# Side chain by side chain: a minibinder for a Streptomyces protein

The starting design is a 90-residue minibinder with an unusual composition. It opens with a run of arginines, continues through helical segments rich in leucine and phenylalanine, and has long acidic stretches in its second half. Its target is an abortive infection protein-like C-terminal domain-containing protein from Streptomyces, and the sequence used here may be just one domain of it. When the two are modelled together, the binder has no reliable position on the target.

Target sequence: MDETLHATYDKAVDAGASKAETAVDHLRAAFSEAYGIKPDPSAAYSRAVKAVEAVANPLFLPNAPEPTLGKVRDHLDQGRHKYEMVISDKTGAPADIDAVVARISLLWHGQRDRHEGGSTSAPVTQEVAETAVDTAAILVHWISSGSIRKK

Starting binder: RRRRRRRRLFRFVMRVLLKLLDQGIIPLDLFLKLFQKLQSASQTGDPTFDDFIEVLRDDDDDDDDDDIEEVVEALKKFPADNKDFDFDDD

The predicted pose of the binder on its target:
Amino acid sequence: MDETLHATYDKAVDAGASKAETAVDHLRAAFSEAYGIKPDPSAAYSRAVKAVEAVANPLFLPNAPEPTLGKVRDHLDQGRHKYEMVISDKTGAPADIDAVVARISLLWHGQRDRHEGGSTSAPVTQEVAETAVDTAAILVHWISSGSIRKK
Amino acid sequence: RRRRRRRRLFRFVMRVLLKLLDQGIIPLDLFLKLFQKLQSASQTGDPTFDDFIEVLRDDDDDDDDDDIEEVVEALKKFPADNKDFDFDDD
């Protein structure tokens, strides 16, 4: 096997591990900013979005030059028929990804409203931050565990 | 106000889990699993501290037993180490 191919493979493995560690760092920070002793709701929300992007962007948009959670949402929404959950629905068939799209949409719309408001908009409330972090934790788990698969 | 009191206990439990995760005592996979169990329990009525302990222990996976018991011991020890934190479940 070509030594260049071996080095390329090793870089790909290291990049995957680094991206997973990045999502872990963002998620840890999001939980700390939401549930810690000195909460920062705006930082918690921002970290929650970044945690999901870290795992979702490379999985669903590997070739996008500037991937965002919004582009992930659009991709999954337009391609619902291409994806399924590993968990079964009440008929015994693999469940659809409606819950995934809904949760990503929730996080992305909240993030976009904050950016459009800039520094002059109302700050993220504690309750909103906790909801965003909880939502991000579920999404990071589903995405990183392979719970969402292409048919 | 009742809403704030219900979330106070949940936040305490989450702070302990975060500490254990940061210390490397529990891995992220276990942290997320326990979080999901605790979140589900926190949304069904007004769980007590003992209710959260029972939820954490309700796991047939033998591989997690030692880590779960470390979580339980940390939760029991943390109120003694932080006397300002009041669990008003009575």

Every structure here is predicted, and every gain or loss in binding is a computer model's assessment of that structure, not a measurement. In each trial, a script alters the best design so far, called the parent, and the variant is compared with it. The changes are always made to the binder.

## Trial 1: D62P

With D62P, the design ranks about level with its parent. The change falls in the binder's fourth helix, within a long string of aspartates. Proline removes a negative charge and tends to interrupt helices, since its backbone nitrogen cannot donate a hydrogen bond. Neither version has a dependable placement on the target, so there are no contacts to compare. D62 stays.

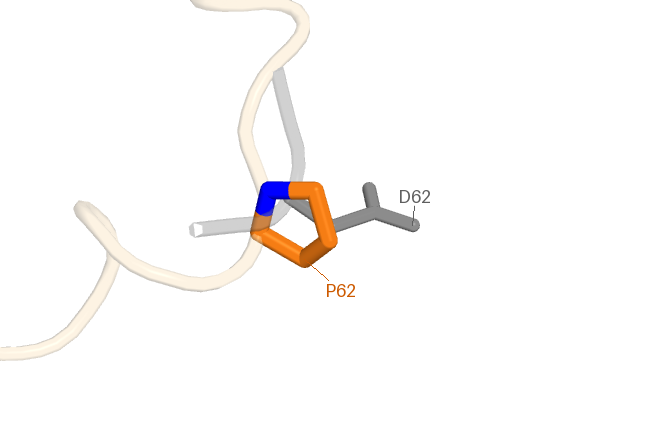
D62P, with the old side chain in gray and the new one in orange; target residues are blue in these close-ups, though none is near enough to appear here. Each close-up shows one of several predicted models, with close polar atoms joined by dashes; the text follows the consensus of the predictions, so the two can differ.

## Trial 2: L18Q

Changing L18 to glutamine, in the binder's first helix, decreases predicted affinity. Glutamine is similar to leucine in size but ends in a polar amide that needs water or a hydrogen-bonding partner. The loss suggests that a hydrophobic side chain is useful here. With the binding position uncertain both before and after, it cannot be tied to any target residue. The parent keeps L18.

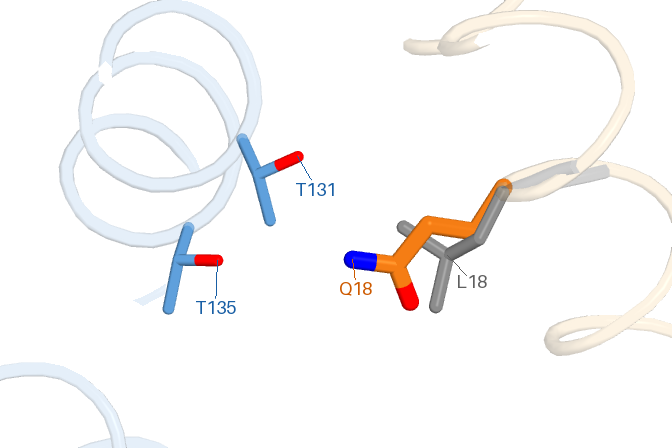
L18Q near target T131 and T135, with the old binder overlaid on the new pose.

## Trial 3: Q39M

Q39M leaves predicted affinity essentially unchanged. This position in the second helix trades a polar amide for methionine's flexible, largely nonpolar chain. Such a swap can help when there is a hydrophobic surface to lie against, but the model still cannot say where the binder sits. The change is not kept.

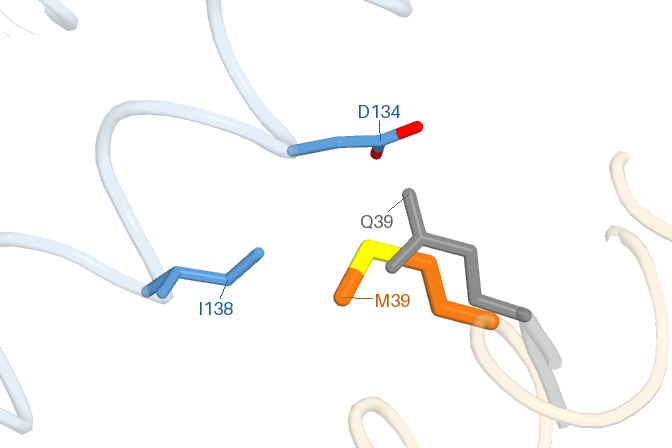
Q39M, shown with target D134 and I138.

## Trial 4: F31K

The F31K variant ranks lower than the parent. An aromatic ring in the binder's second helix gives way to a flexible, positively charged chain. Neither design docks convincingly, so contacts offer no explanation. One possibility is that lysine disrupts a hydrophobic face needed for folding or binding. The binder retains its phenylalanine.

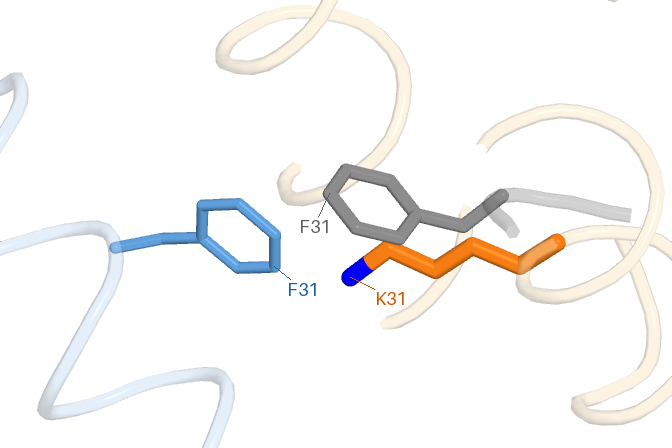
The binder's F31K change beside the target's own F31.

## Trial 5: F35W

Putting tryptophan in place of F35 makes no real difference to the ranking. This second-helix position stays aromatic, with a larger ring system and an NH group that can donate a hydrogen bond. Those additions do not settle the binder onto the target, and its placement is as uncertain as before. The parent is unchanged.

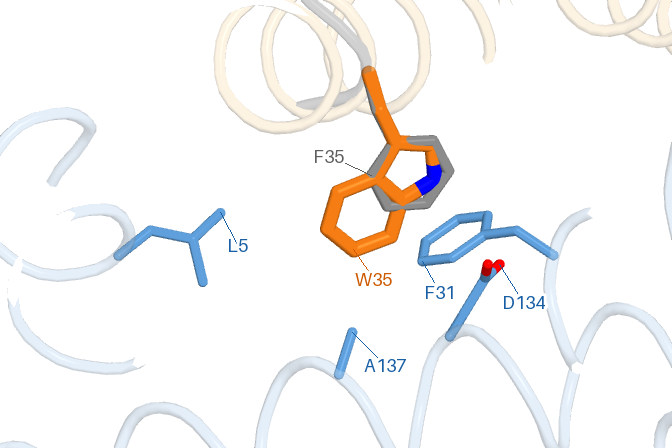
F35W among target L5, F31, D134 and A137, with the old binder overlaid on the new pose.

## Trial 6: R3Q

Predicted affinity holds roughly steady with R3Q. The change removes one positive charge from the arginine run at the beginning of the first helix. Again, neither version has a trustworthy pose. With so many arginines nearby, losing one may do little to the character of this end of the binder. R3 remains.

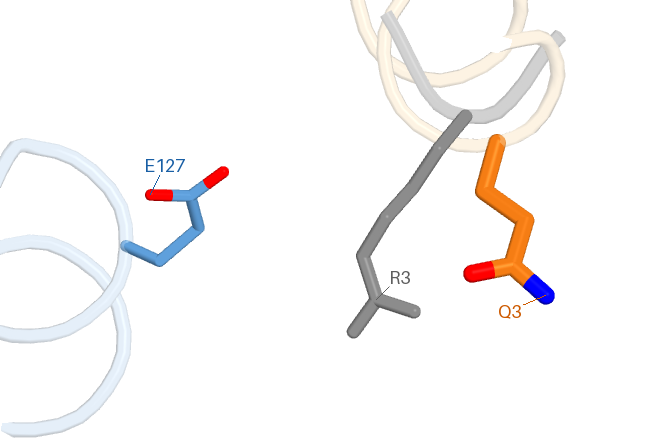
R3Q, shown with target E127.

## Trial 7: F35H

F35H ranks higher than the parent. Where the phenylalanine version had no reliable placement, the histidine version has a defined site. Binder H35 rests against target F31 and D134, and it forms a hydrogen bond to D134.

This part of the target puts an aromatic ring next to a carboxylate, and histidine has something to offer each: a flat face for packing and a ring nitrogen for hydrogen bonding. Phenylalanine offers only the first. Tryptophan has both but did not help, so the size of the ring or the position of its donor probably matters too. The H35 design becomes the parent.

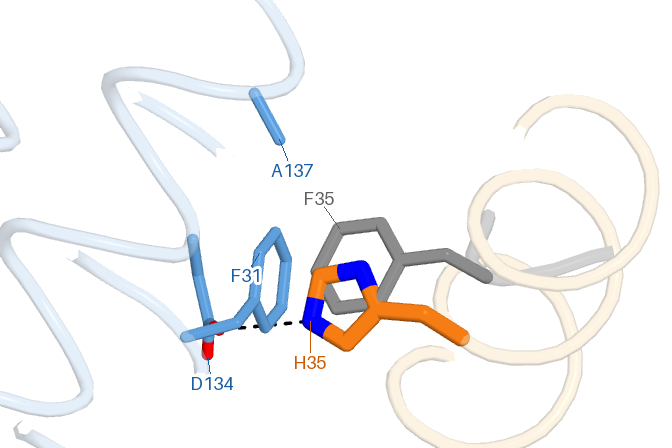
F35H, shown with target F31, D134 and A137.

## Trial 8: Q39L

Predicted affinity increases when Q39 becomes leucine. One helical turn along from binder H35, the glutamine lies against target D134, and the leucine does the same. The contacts alone therefore do not explain the gain.

Leucine favors helices and has no amide to strip of water as the interface closes, and either property could contribute. Methionine, also nonpolar, did nothing here earlier, but it was tested in a binder with no settled pose, so the two are not directly comparable. L39 is carried forward with H35.

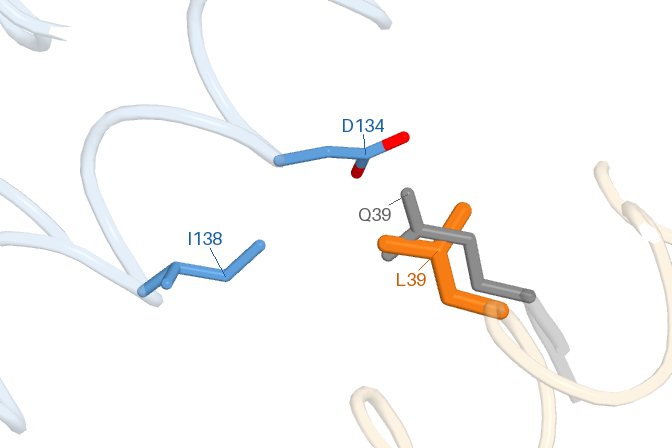
Q39L beside target D134 and I138.

## Trial 9: H35R

H35R sends the design far lower in the ranking. In the parent, the histidine packs against target F31 and D134 and hydrogen bonds to the aspartate. With arginine in its place, the model can no longer position the binder reliably.

Arginine might seem a natural partner for aspartate, but its charged group sits at the end of a long, flexible chain. Taken with the phenylalanine and tryptophan results, this suggests that the site calls for a compact ring with a donor close to the backbone. H35 stays.

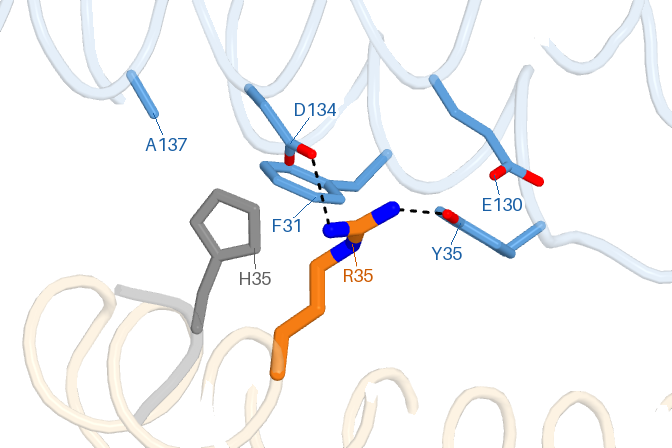
H35R, surrounded by target F31, Y35, E130, D134 and A137.

## Trial 10: R11K

Swapping R11 for lysine decreases predicted affinity. In the parent, this first-helix arginine lies against target Y35 and makes a salt bridge with target E130. Lysine preserves both interactions and also packs against E130, so no missing contact accounts for the drop.

The difference may lie in the quality of those interactions. Arginine's flat guanidinium group can make paired hydrogen bonds to a carboxylate and lie along an aromatic ring, which lysine's small ammonium tip cannot do in the same way. The parent keeps R11.

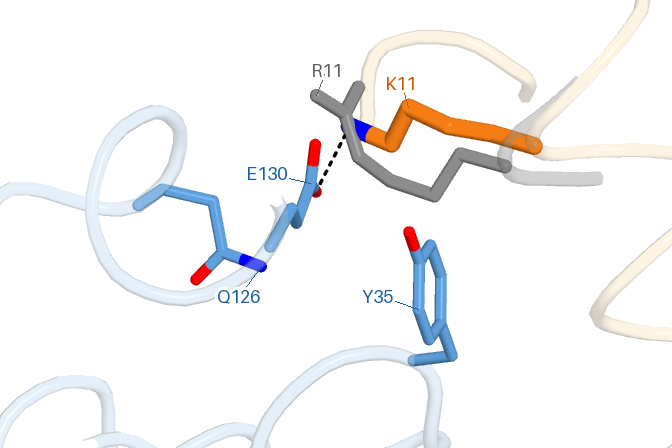
R11K, shown with target Y35, Q126 and E130.

## Trial 11: R1S

The R1S variant ranks above its parent. The binder's first residue sits in a loop just ahead of the first helix, and it makes no lasting contact with the target as either arginine or serine. The interface gives no direct reason for the improvement.

Serine is good at capping the start of a helix, where a positive charge is generally unfavorable, so an effect on the binder's own structure is possible. That remains a guess. S1 joins H35 and L39 in the parent.

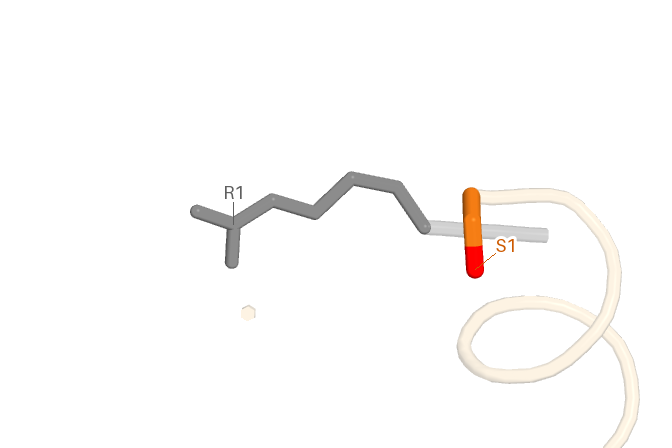
R1S, with no target residue close enough to be drawn.

## Trial 12: L39K

Predicted affinity decreases sharply with L39K. In the current parent, the leucine packs against both D134 and I138 of the target. Lysine still touches D134 and adds a salt bridge to it, but loses the contact with I138.

A new salt bridge is not automatically a gain. Both charges must shed water to pair up, and here the pairing comes at the expense of hydrophobic packing. Since leucine also outranks glutamine, the likely preference is for a nonpolar side chain that can reach the isoleucine, even with an acid next door. L39 is retained.

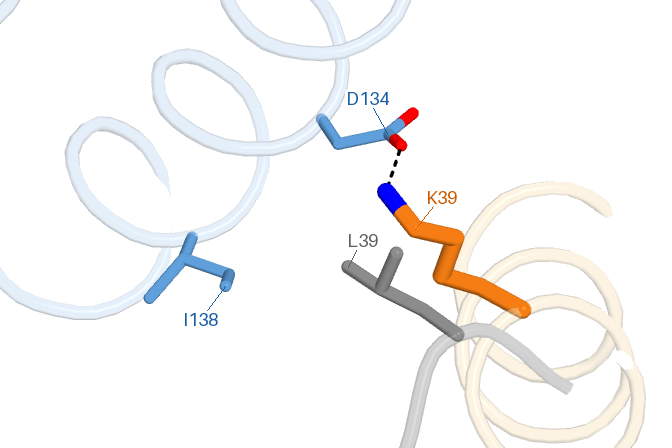
L39K beside target D134 and I138.

## Trial 13: R11W

With tryptophan at position 11, the design ranks far below the parent. The arginine it replaces packs against target Y35 and E130 and forms a salt bridge with the glutamate. After the change, the binder has no dependable pose.

Tryptophan could in principle stack with a tyrosine, but it is bulky and has no charge to offer E130. Lysine, which keeps the charge, cost less. The two results suggest that positive charge is the main requirement and that arginine's shape adds to it. R11 stays.

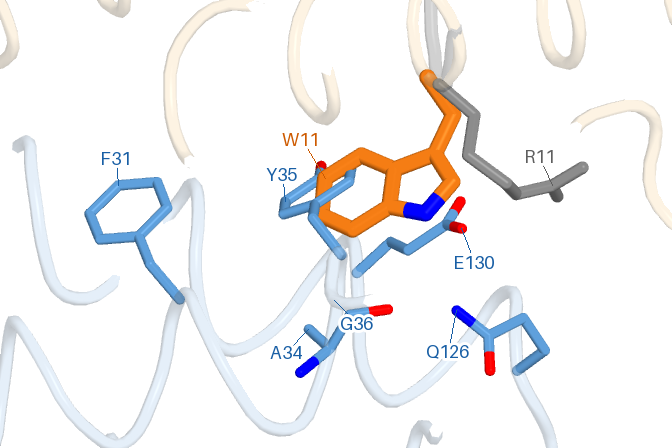
R11W near target F31, Y35, Q126 and E130, with the variant overlaid on the parent's pose.

## Trial 14: L18K

L18K causes a large decrease in predicted affinity. The parent's leucine sits against target F31, S32 and Y35, a patch dominated by aromatic rings. The lysine variant cannot be placed on the target with any certainty.

Burying a charge in that patch would probably be costly, with no acidic residue among leucine's partners to compensate. Glutamine also lowered the ranking at this position, before the binder had a defined site, and both results point toward a hydrophobic side chain. The lysine is discarded.

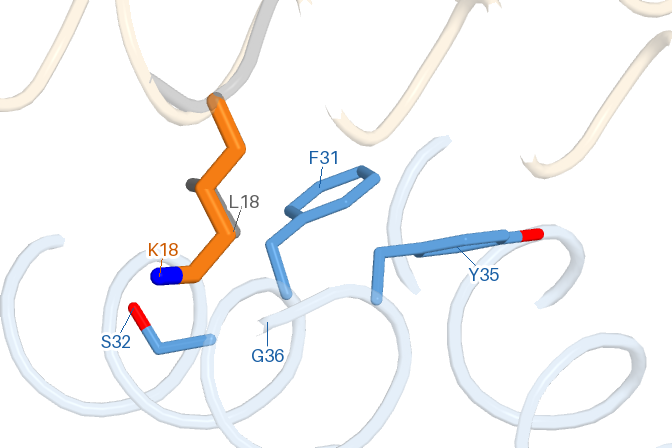
L18K near target F31, S32, Y35 and G36, with the variant overlaid on the parent's pose.

## Trial 15: L18V and L28F

Together, L18V and L28F increase predicted affinity. In the first helix, the smaller valine keeps leucine's packing against target F31 and Y35 but no longer reaches S32. In the second helix, L28 touched only target V24, whereas F28 spreads across V24, L27 and R28. Binder R15 also adjusts, giving up a hydrogen bond to the backbone of target Y35 and packing against that residue instead.

Position 18 remains hydrophobic, and the broader ring at 28 covers more of the target's helix, so both changes make chemical sense. Neither is tested alone, however, and the gain can only be credited to the pair. Both are carried forward.

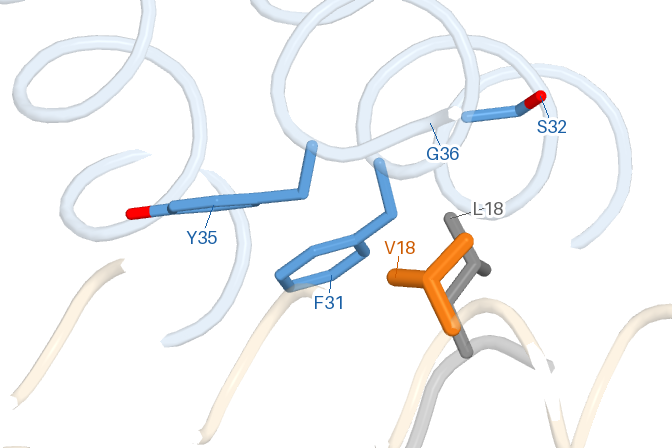
The L18V change, shown with target F31, S32, Y35 and G36.

## Trial 16: D22E and D51R

The combination of D22E and D51R ranks about the same as the parent. Binder D22, in the first helix, only grazes target S32, while the longer glutamate reaches it with a hydrogen bond. Position 51, in the third helix, reverses its charge but has no persistent target contact in either form.

The new hydrogen bond may be worth little if it merely replaces bonds to water. The two changes could also offset each other, which this trial cannot distinguish. Neither is kept.

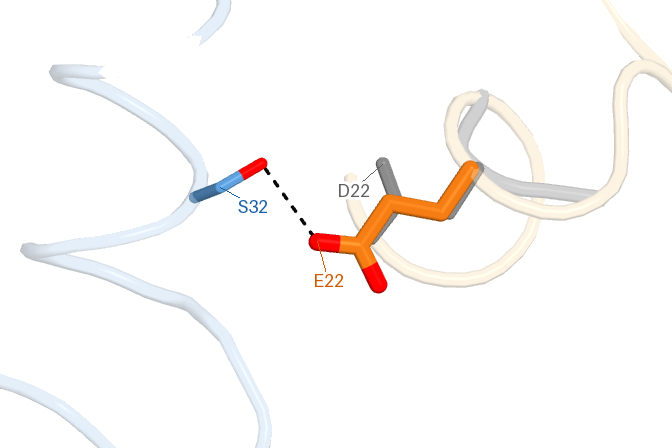
The D22E change beside target S32.

## Trial 17: F31V

Replacing the binder's F31 with valine leaves predicted affinity about where it was. The original ring packs against the target's F31, and valine maintains that contact despite its smaller size. Binder F28 now touches target F31 as well, perhaps making up for some of the lost bulk.

Lysine at this position lowered the ranking earlier, so nonpolar character seems to matter more than an aromatic ring. Valine brings no advantage, and the parent keeps phenylalanine.

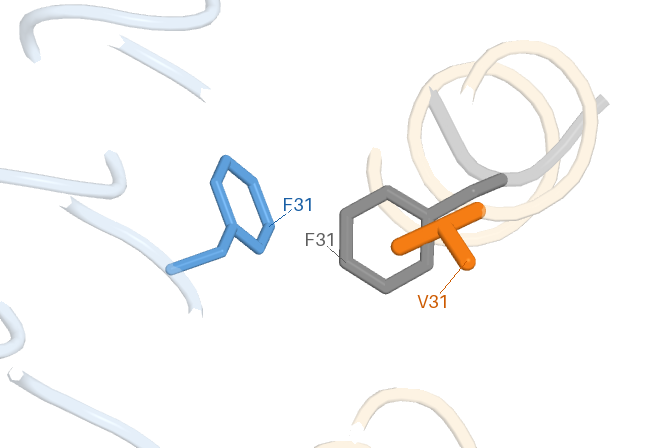
The binder's F31V change next to target F31.

## The resulting design

The best design is the one from trial 15, carrying R1S, L18V, L28F, F35H and Q39L. It ranks far higher than the starting binder and has a confidently predicted interface, although whether it binds in the laboratory is unknown.

Final binder: SRRRRRRRLFRFVMRVLVKLLDQGIIPFDLFLKLHQKLLSASQTGDPTFDDFIEVLRDDDDDDDDDDIEEVVEALKKFPADNKDFDFDDD

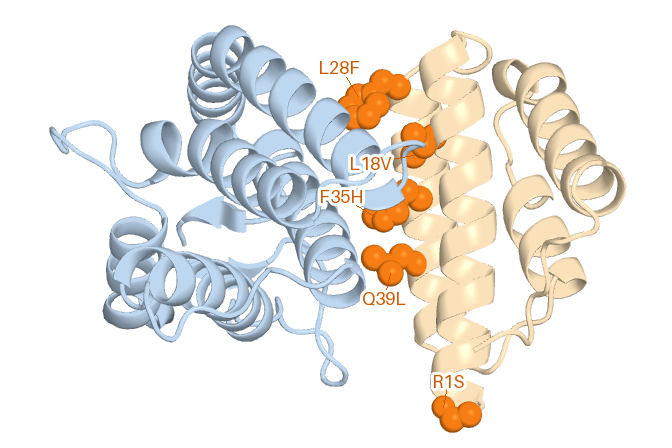
The final complex, with the target in pale blue, the binder in pale orange and the side chains that differ from the start as orange spheres.

## What this target wants from a binder

The predictions favor a pair of helices laid across a mostly helical surface of the target, with hydrophobic side chains covering its F31 and Y35. Binder M14 and V18 touch both rings, R15 lies against the tyrosine, and binder F31 and L32 meet the phenylalanine. Nearby, binder F28 covers target V24, L27 and R28, while binder L21 packs against R28 and makes a backbone hydrogen bond to it. Positions 18 and 31 appear to need nonpolar residues, with some freedom in size.

Along the target's acidic stretch, the model prefers a particular side chain at each spot. Arginine does best at binder position 11, between target Y35 and E130, and binder R7 adds salt bridges to E130 and D134. Position 35 favors histidine, which both packs against target F31 and hydrogen bonds to D134. Position 39 favors leucine against D134 and I138, with binder Q36 resting on target H141 nearby. The roles of positions 7, 14, 15, 21, 32 and 36 rest on modelled contacts alone, since no trial changes them.

The predictions argue against lysine or glutamine at 18, lysine at 31, and replacing R11 with lysine or, especially, tryptophan. They also discourage adding positive charge simply because D134 is close. Arginine at 35 and lysine at 39 both bring large predicted losses, even though the lysine forms a salt bridge.